Interviewer: The target is Arabidopsis thaliana PLASTID MOVEMENT IMPAIRED 1 (PMI1): LVRIGMQKLSCLLSVEVVAAQNLPASMNGLRLGVCVRKKETKDGAVQTMPCRVSQGSADFEETLFIKCHVYYSPANGKGSPAKFEARPFLFYLFAVDAKELEFGRHVVDLSELIQESVEKMNYEGARVRQWDMNWGLSGKAKGGELALKLGFQI

The starting binder is this nanobody, numbered sequentially: EVQLVESGGGLVQPGGSLRLSCAASGFTFSSEYWIGWVRRAPGKGEELVARISGSGDSTSYADSVKGRFTISADISKNTAYLQMNSLRVEDTAVYYCARDSEGLYDFDYWGQGTLVTVSS

Structure prediction before any mutation:
């Protein structure tokens, strides 16, 4: 096995795509989508239904769920904490009818979200399983923002 | 020939549950094809409710149904399901099963629809 000594954690990544907002007037009428894929492979890309920009907003209101695995080395009795292998996901807004336009790319490493959730539980007794993201857009969409809520289940 | 056959619609009270089925023939569920449920309420346009990849690894839901509806697939039976819980009057619609080529929202084949009525 490529991951000798590691354990496999089955996860369900949730991506609630709320809206792209505060978009320049020049973008009104464009059909936008949000794509999520594993950064390490091009397989398994998932995208939202296209939403047309109206009055500077594309209101997706759609949640994507993606099965994935995260490998980790368990904590041991010598004080070594659990270590999670990187699991980066790539996120980007795209225009369905003008794919040459780029609005910025964002990477979220699921292993870091899991690590943060574990740490919050250990130090605060609280479980954090949702992250509200408000990402600034670039290119033709500069000044706009993409609103998402990320989560995971085990 | 590709066919999609829906079943499971009916009359139900608010708060109730229904399970819709979509039996597919003429193609095999795979990562190339997604199955979606689209609904049409009286006087309204189409709303995509839920999608599942043919492999079953990825799903999406409209936020209006997230947490209440669950899409699933049984690859061995070439059938997709929509479990609808905590039904509301606004869920009243004709529900269509449709095939989405490559998950790109390109619905090329549709079933005939099954009516779901949520009424007290």
């Amino acid at each position: 096995l490529v991951r000798i000594g590691m354990q496999k954690l089955s996860c369900l990544l949730s991506v609630e795509v709320v809206a792209a907002q505060n978009l320049p007037a020049s973008m009104n009428g464009l059909r936008l989508g949000v794509c999520v894929r594993k950064k390490e492979t091009k397989d398994g890309a998932v995208q939202t239904m296209p939403c047309r920009v109206s009055q500077g907003s594309a209101d997706f209101e759609e949640t994507l769920f993606i099965k994935c695995h995260v490998y980790y080395s368990p904590a041991n009795g010598k004080g070594s904490p659990a270590k999670f292998e990187a699991r980066p996901f790539l996120f980007y807004l795209f225009a369905v009818d003008a794919k040459e336009l780029e609005f910025g790319r964002h990477v979220v490493d699921l292993s870091e979200l899991i690590q943060e959730s574990v740490e919050k539980m250990n130090y605060e007794g609280a479980r954090v399983r949702q992250w509200d993201m408000n990402w600034g857009l670039s290119g033709k969409a500069k000044g706009g923002e993409l609103a998402l809520k990320l989560g995971f289940q085990i | 020939e590709v066919q999609l056959v829906e079943s499971g619609g009916g009359l139900v009270q608010p708060g109730g549950s229904l399970r819709l089925s979509c039996a597919a023939s003429g193609f095999t569920f795979s990562s190339e094809y997604w199955i979606g449920w689209v609904r049409r309420a009286p006087g309204k346009g189409e709303e995509l409710v839920a999608r599942i990849s043919g492999s079953g690894d990825s799903t999406s839901y409209a936020d209006s149904v997230k947490g209440r509806f669950t899409i699933s697939a049984d690859i061995s039976k070439n059938t997709a399901y929509l479990q609808m819980n905590s039904l509301r009057v606004e869920d009243t619609a004709v529900y269509y099963c449709a095939r989405d080529s490559e998950g790109l929202y390109d619905f090329d084949y549709w079933g005939q629809g099954t009516l779901v009525t949520v009424s007290s």

Designer: Every structure and outcome here is predicted, and none comes from a binding measurement.

Interviewer: The first step makes E102G, G103E and D106S in the binder's CDR3. Of the old residues, only G103 reaches the target, grazing its Q47. Would these mutations hurt binding?

Designer: No, they're predicted to help greatly, and this becomes the parent sequence. None of the new residues holds a contact, but binder R51 gains a salt bridge to target E62, which loses its hydrogen bond to binder Y105. Binder L48 and R51 also gain packing. The benefit may be indirect, and no single mutation can claim it.

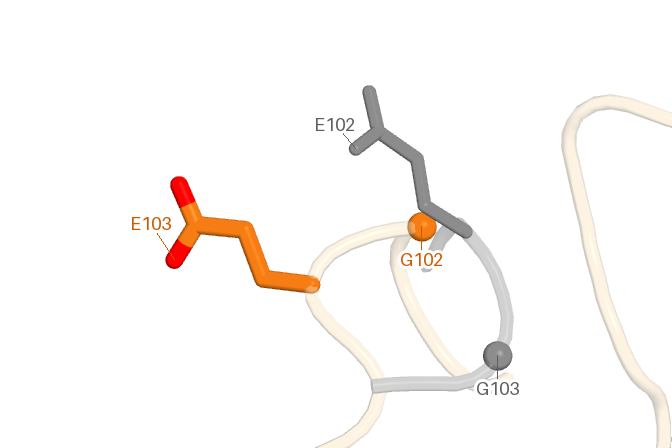
G103E and E102G, with old side chains gray and new ones orange; target residues, blue in close-ups, are too distant to appear here. In every panel, a dashed line is a polar contact in that particular model; some don't hold up in repeat predictions, and the text doesn't count them.

Interviewer: In CDR2, G56 just brushes target K67. What is the expected outcome of G56E?

Designer: Probably diminished binding, so glycine stays. The glutamate forms no salt bridge with that lysine, and binder L48 and Y105 lose some packing, though backbone hydrogen bonds to the target appear elsewhere. The loop may need glycine's flexibility.

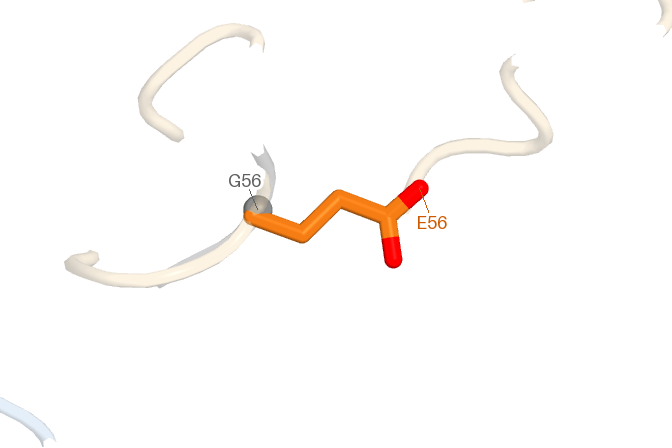
G56E, with no target residue near enough to draw.

Interviewer: Say we engineer S55R nearby, where the serine has no lasting target contact. Gain, loss, or no real change?

Designer: A large predicted loss, so it's dropped. The binder can no longer be placed reliably, leaving no contacts to interpret. Arginine may be too bulky for this turn.

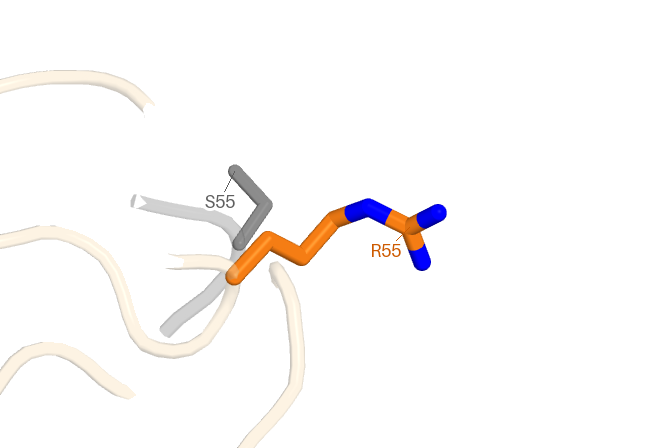
S55R, with the old binder laid onto the new pose.

Interviewer: Binder G102 has no stable partner on the target. Would G102P hurt?

Designer: No, in the model it helps, and it joins the parent sequence. The proline only grazes target Q47, so the likelier benefit is that its ring holds CDR3 in a suitable shape.

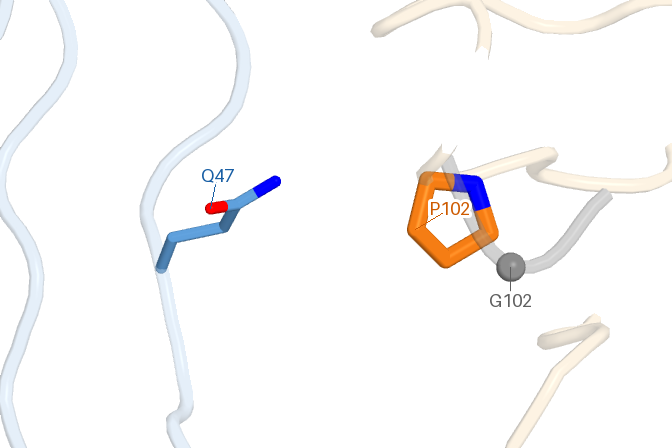
G102P beside target Q47.

Interviewer: Binder P102 grazes target Q47, L104 makes no regular contact, and Y105 lies against target Q47, F94, V96 and K99. What do you expect from P102G, L104Y and Y105W?

Designer: Weaker predicted binding, so the parent sequence stands. Y104 takes over target V96 and K99, while W105 lies along target Q47 through P50. Binder E103 gains a salt bridge to target K99, but binder R51 loses its own to target E62. That loss, or the missing proline, may outweigh the new contacts.

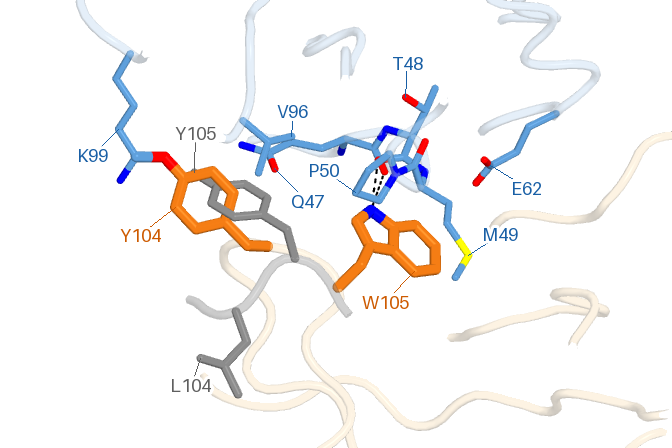
Y105W and L104Y with target Q47, T48, M49, P50, E62, V96 and K99.

Interviewer: Binder D57 makes a backbone-to-backbone hydrogen bond with target K67. Say we put in D57W: gain, loss, or neither?

Designer: A large loss in the prediction, and we discard it. No dependable bound arrangement emerges. Perhaps the big indole ring cannot fit where the two backbones meet.

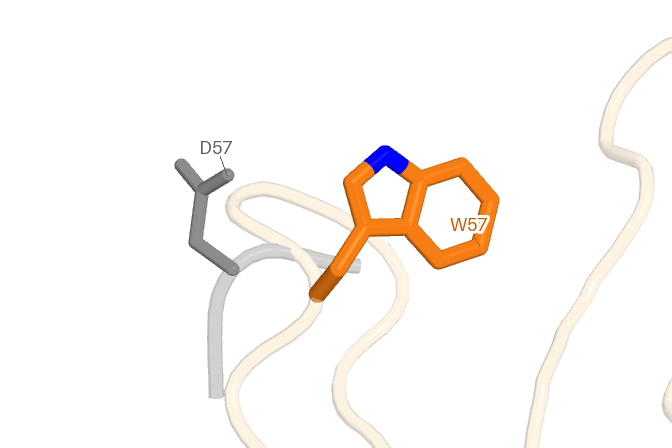
D57W, with the earlier binder superimposed on the new pose.

Interviewer: Binder S101 holds no contact, and P102 lightly touches target Q47. Would S101Y with P102G hurt?

Designer: Yes, it's predicted to hurt badly, so neither is kept. Neither new residue engages the target. Binder Y105 shifts its packing from target Q47 to M49, and binder L48 and K66 lose packing. Adding bulk while removing proline may rearrange the loop.

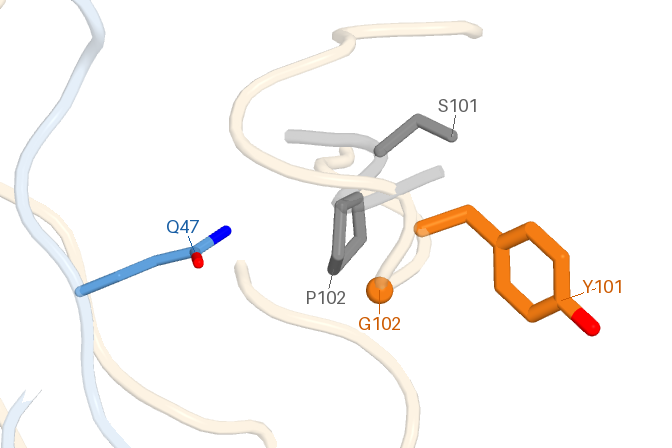
P102G and S101Y near target Q47.

Interviewer: Back to binder D57 and its backbone bond with target K67. What is the expected outcome of D57E?

Designer: Probably unchanged binding, so aspartate stays. Glutamate keeps the bond and rests against that lysine, while binder Y105 loses contact with target K99. A backbone interaction can plausibly tolerate a similar side chain where it fails with tryptophan.

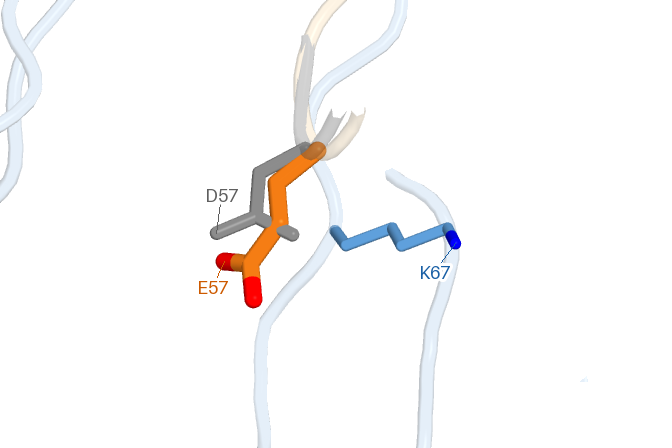
D57E beside target K67.

Interviewer: Framework D63 hydrogen-bonds to target T63 and the E61 backbone, touches E61 and E62, and sits near the target's E16. With D63S, gain, loss, or no real change?

Designer: A slight predicted gain, which we carry forward. Serine keeps the backbone bond and adds hydrogen bonds to target E61. Removing a negative charge from among three glutamates probably eases repulsion.

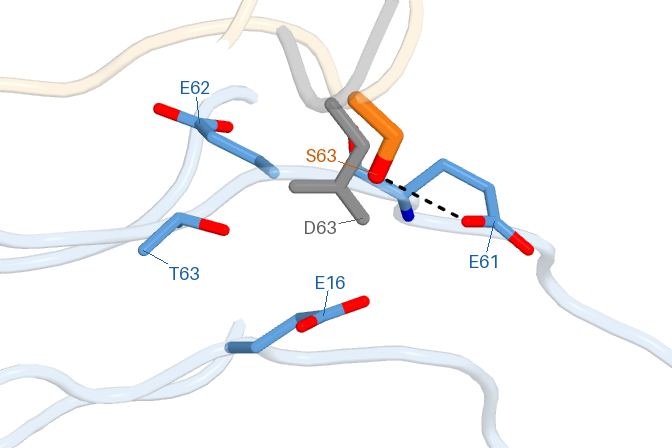
D63S among target E16, E61, E62 and T63.

Interviewer: Binder E32 has no steady partner, S58 rests on target V46, and S63 bonds to target E61. Would E32R, S58Y and S63N hurt?

Designer: No, the prediction shows no real effect, and the parent sequence stays. R32 remains unengaged. Y58 covers target G44, V46 and I66, and N63 hydrogen-bonds to target E16, E61 and T63. The contacts don't explain why this richer interface brings no benefit.

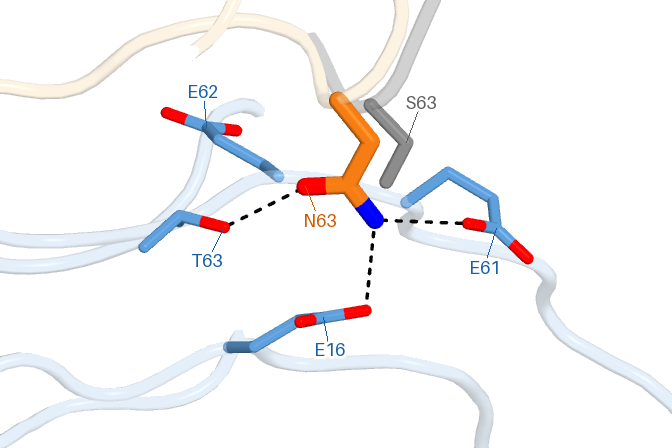
S63N with target E16, E61, E62 and T63.

Interviewer: Binder K66 forms a salt bridge with target E16, hydrogen-bonds to its T63 and leans on its F65. What do you expect from K66A together with S58Y and S63N, replacing those same serines?

Designer: Slightly improved binding in the model, so all three enter the parent sequence. Y58 spreads over target G44, A45, V46 and I66. A66 hardly reaches target T63, but N63 hydrogen-bonds to target E16 and T63, perhaps taking over the lysine's role. This differs from the previous step at both 32 and 66, so alanine alone can't take the credit.

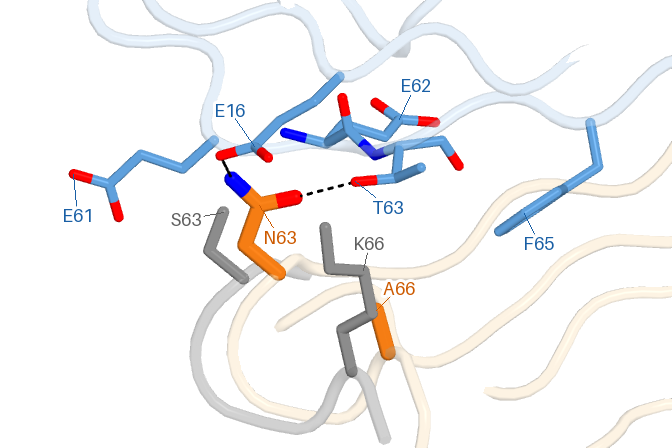
S63N and K66A with target E16, E61, E62, T63 and F65.

Interviewer: In CDR1, S31 and E32 make no consistent target contact. Say we introduce S31R and E32S. Gain, loss, or no real change?

Designer: No real change is predicted, and neither is kept. R31 forms a salt bridge with target D43, S32 stays free, and binder P102 loses a backbone hydrogen bond to target Q47. A peripheral salt bridge may barely repay the cost of shedding water.

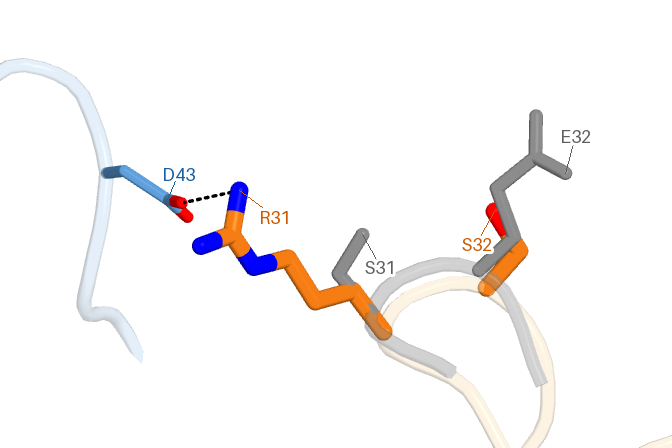
S31R and S32's replacement of glutamate, E32S, near target D43.

Interviewer: Binder F29 is similarly out of contact. Would F29V, S31R and E32N hurt?

Designer: No, they likely have no effect on modelled binding, so the parent sequence holds. V29 and N32 find no partner. R31 again pairs with target D43, now packing against it too, again without an overall benefit.

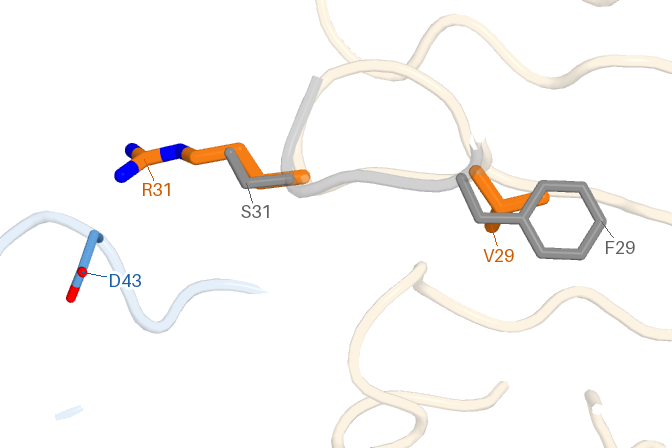
S31R and F29V with target D43.

Interviewer: Binder A66 skims target T63, and D100 in CDR3 has no lasting contact. What is the expected outcome of A66K with D100E?

Designer: Greatly diminished predicted binding, so both are rejected. The pose is too uncertain to read. Lysine was tolerated at 66 earlier, which casts suspicion on D100E, but this step doesn't separate them.

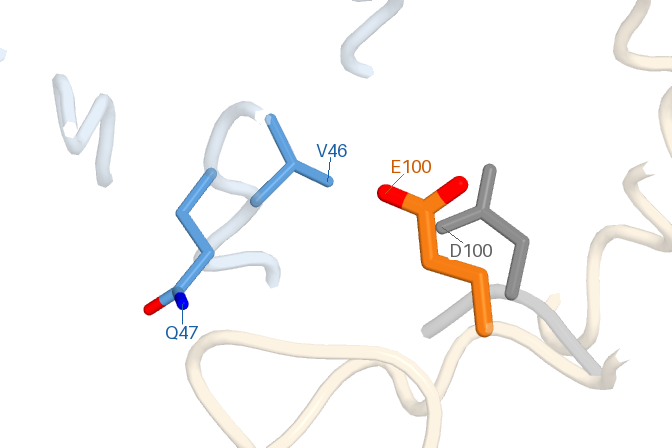
D100E near target V46 and Q47, with the old binder overlaid on the new pose.

Interviewer: Binder E32 is unengaged, and S106 brushes target M49. With E32R and S106D, gain, loss, or neither?

Designer: A predicted loss, so we keep neither. The new residues hold no contacts, and binder D57 and S60 lose packing on the target. Aspartate may suit the neighbourhood of a hydrophobic methionine poorly. That fits the first step, though position 106 never changes alone.

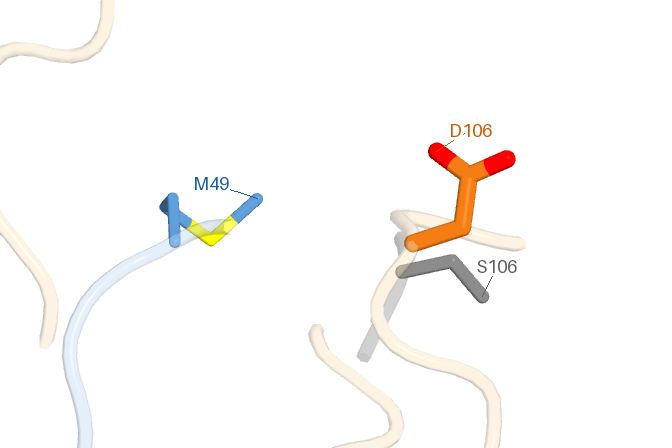
S106D near target M49.

Interviewer: Binder E32, D100, E103 and L104 all lack steady target contacts. Would E32R, D100Y, E103Y and L104E hurt?

Designer: No, they should help, according to the prediction, and all four are carried forward. Only Y100 gains a contact, settling against target M49. An aromatic ring suits methionine better than a carboxylate does, but the other mutations, or the reduced negative charge overall, may contribute.

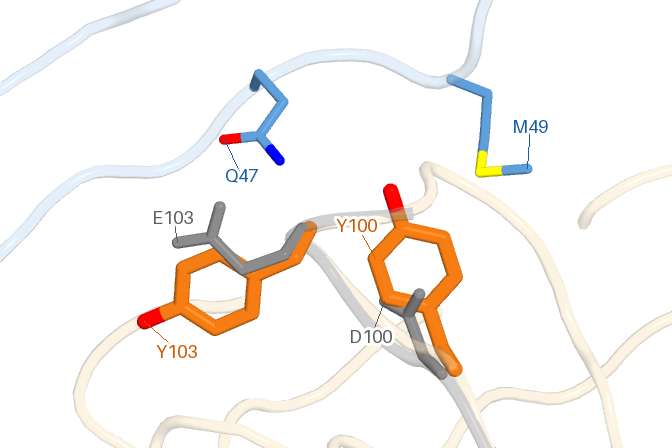
D100Y and E103Y with target Q47 and M49.

Interviewer: Binder F29, G54 and Y103 have no regular target partners. What do you expect from F29I, G54P and Y103S?

Designer: Binding is expected to stay about the same, so they aren't adopted. The replacements remain out of contact, and binder N63 adds a hydrogen bond to the target's E62 backbone. These positions seem fairly tolerant.

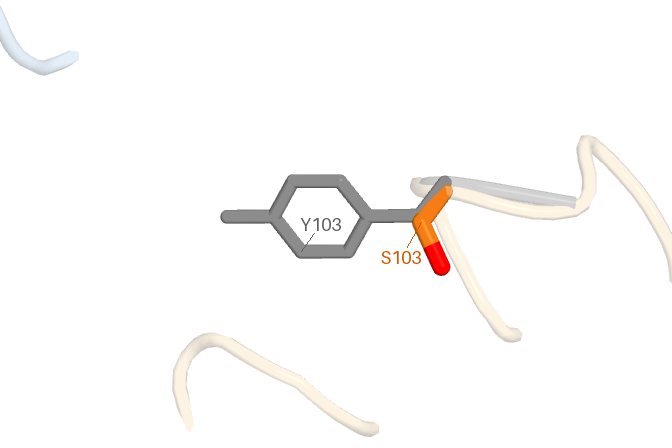
Y103S, with no target residue close enough to show.

Interviewer: Which design is best overall?

Designer: It carries E32R, S58Y, D63N, K66A, D100Y, E102P, G103Y, L104E and D106S, and is predicted to bind far better than the start, with a confidently modelled interface: EVQLVESGGGLVQPGGSLRLSCAASGFTFSSRYWIGWVRRAPGKGEELVARISGSGDYTSYANSVAGRFTISADISKNTAYLQMNSLRVEDTAVYYCARYSPYEYSFDYWGQGTLVTVSS

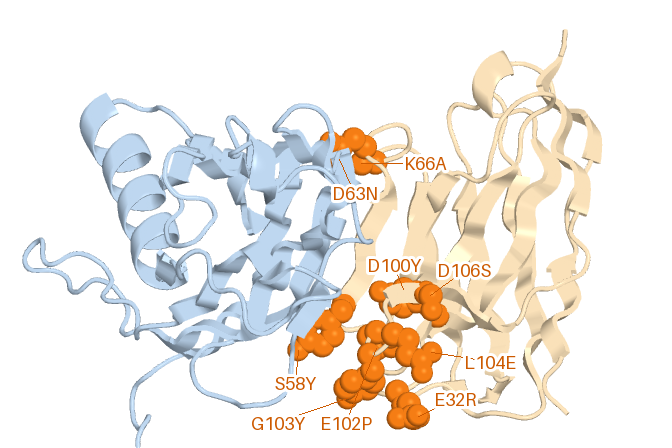
The whole final complex, with the target pale blue, the binder pale orange and side chains that differ from the start as orange spheres.

Interviewer: What does this target want from a binder?

Designer: The predictions favor backbone pairing along the target strand from E61 to K67, supplied by binder positions 57, 59, 61 and 63. Aspartate or glutamate serves at 57. At 63, facing the target's glutamates, they favor a neutral polar residue such as serine or asparagine. Binder R51 offers target E62 a positive charge, and binder S60 offers it a hydrogen bond.

Around that strand, the best design uses aromatic and hydrophobic side chains. Binder W34 and Y58 cover target V46, and binder Y61 rests on target F65. Binder L48, Y100 and F107 surround target M49, while binder Y105 reaches target F94, V96 and K99. Proline is favored over glycine at binder position 102, probably for loop shape.

On the binder, the predictions argue against arginine at 55, glutamate at 56 and tryptophan at 57. Less certainly, because these mutations come in combinations, they disfavor acidic residues at 100 and 106 and added aromatic bulk at 101, 104 and 105. Reaching from CDR1 for a salt bridge with target D43 brings no predicted advantage.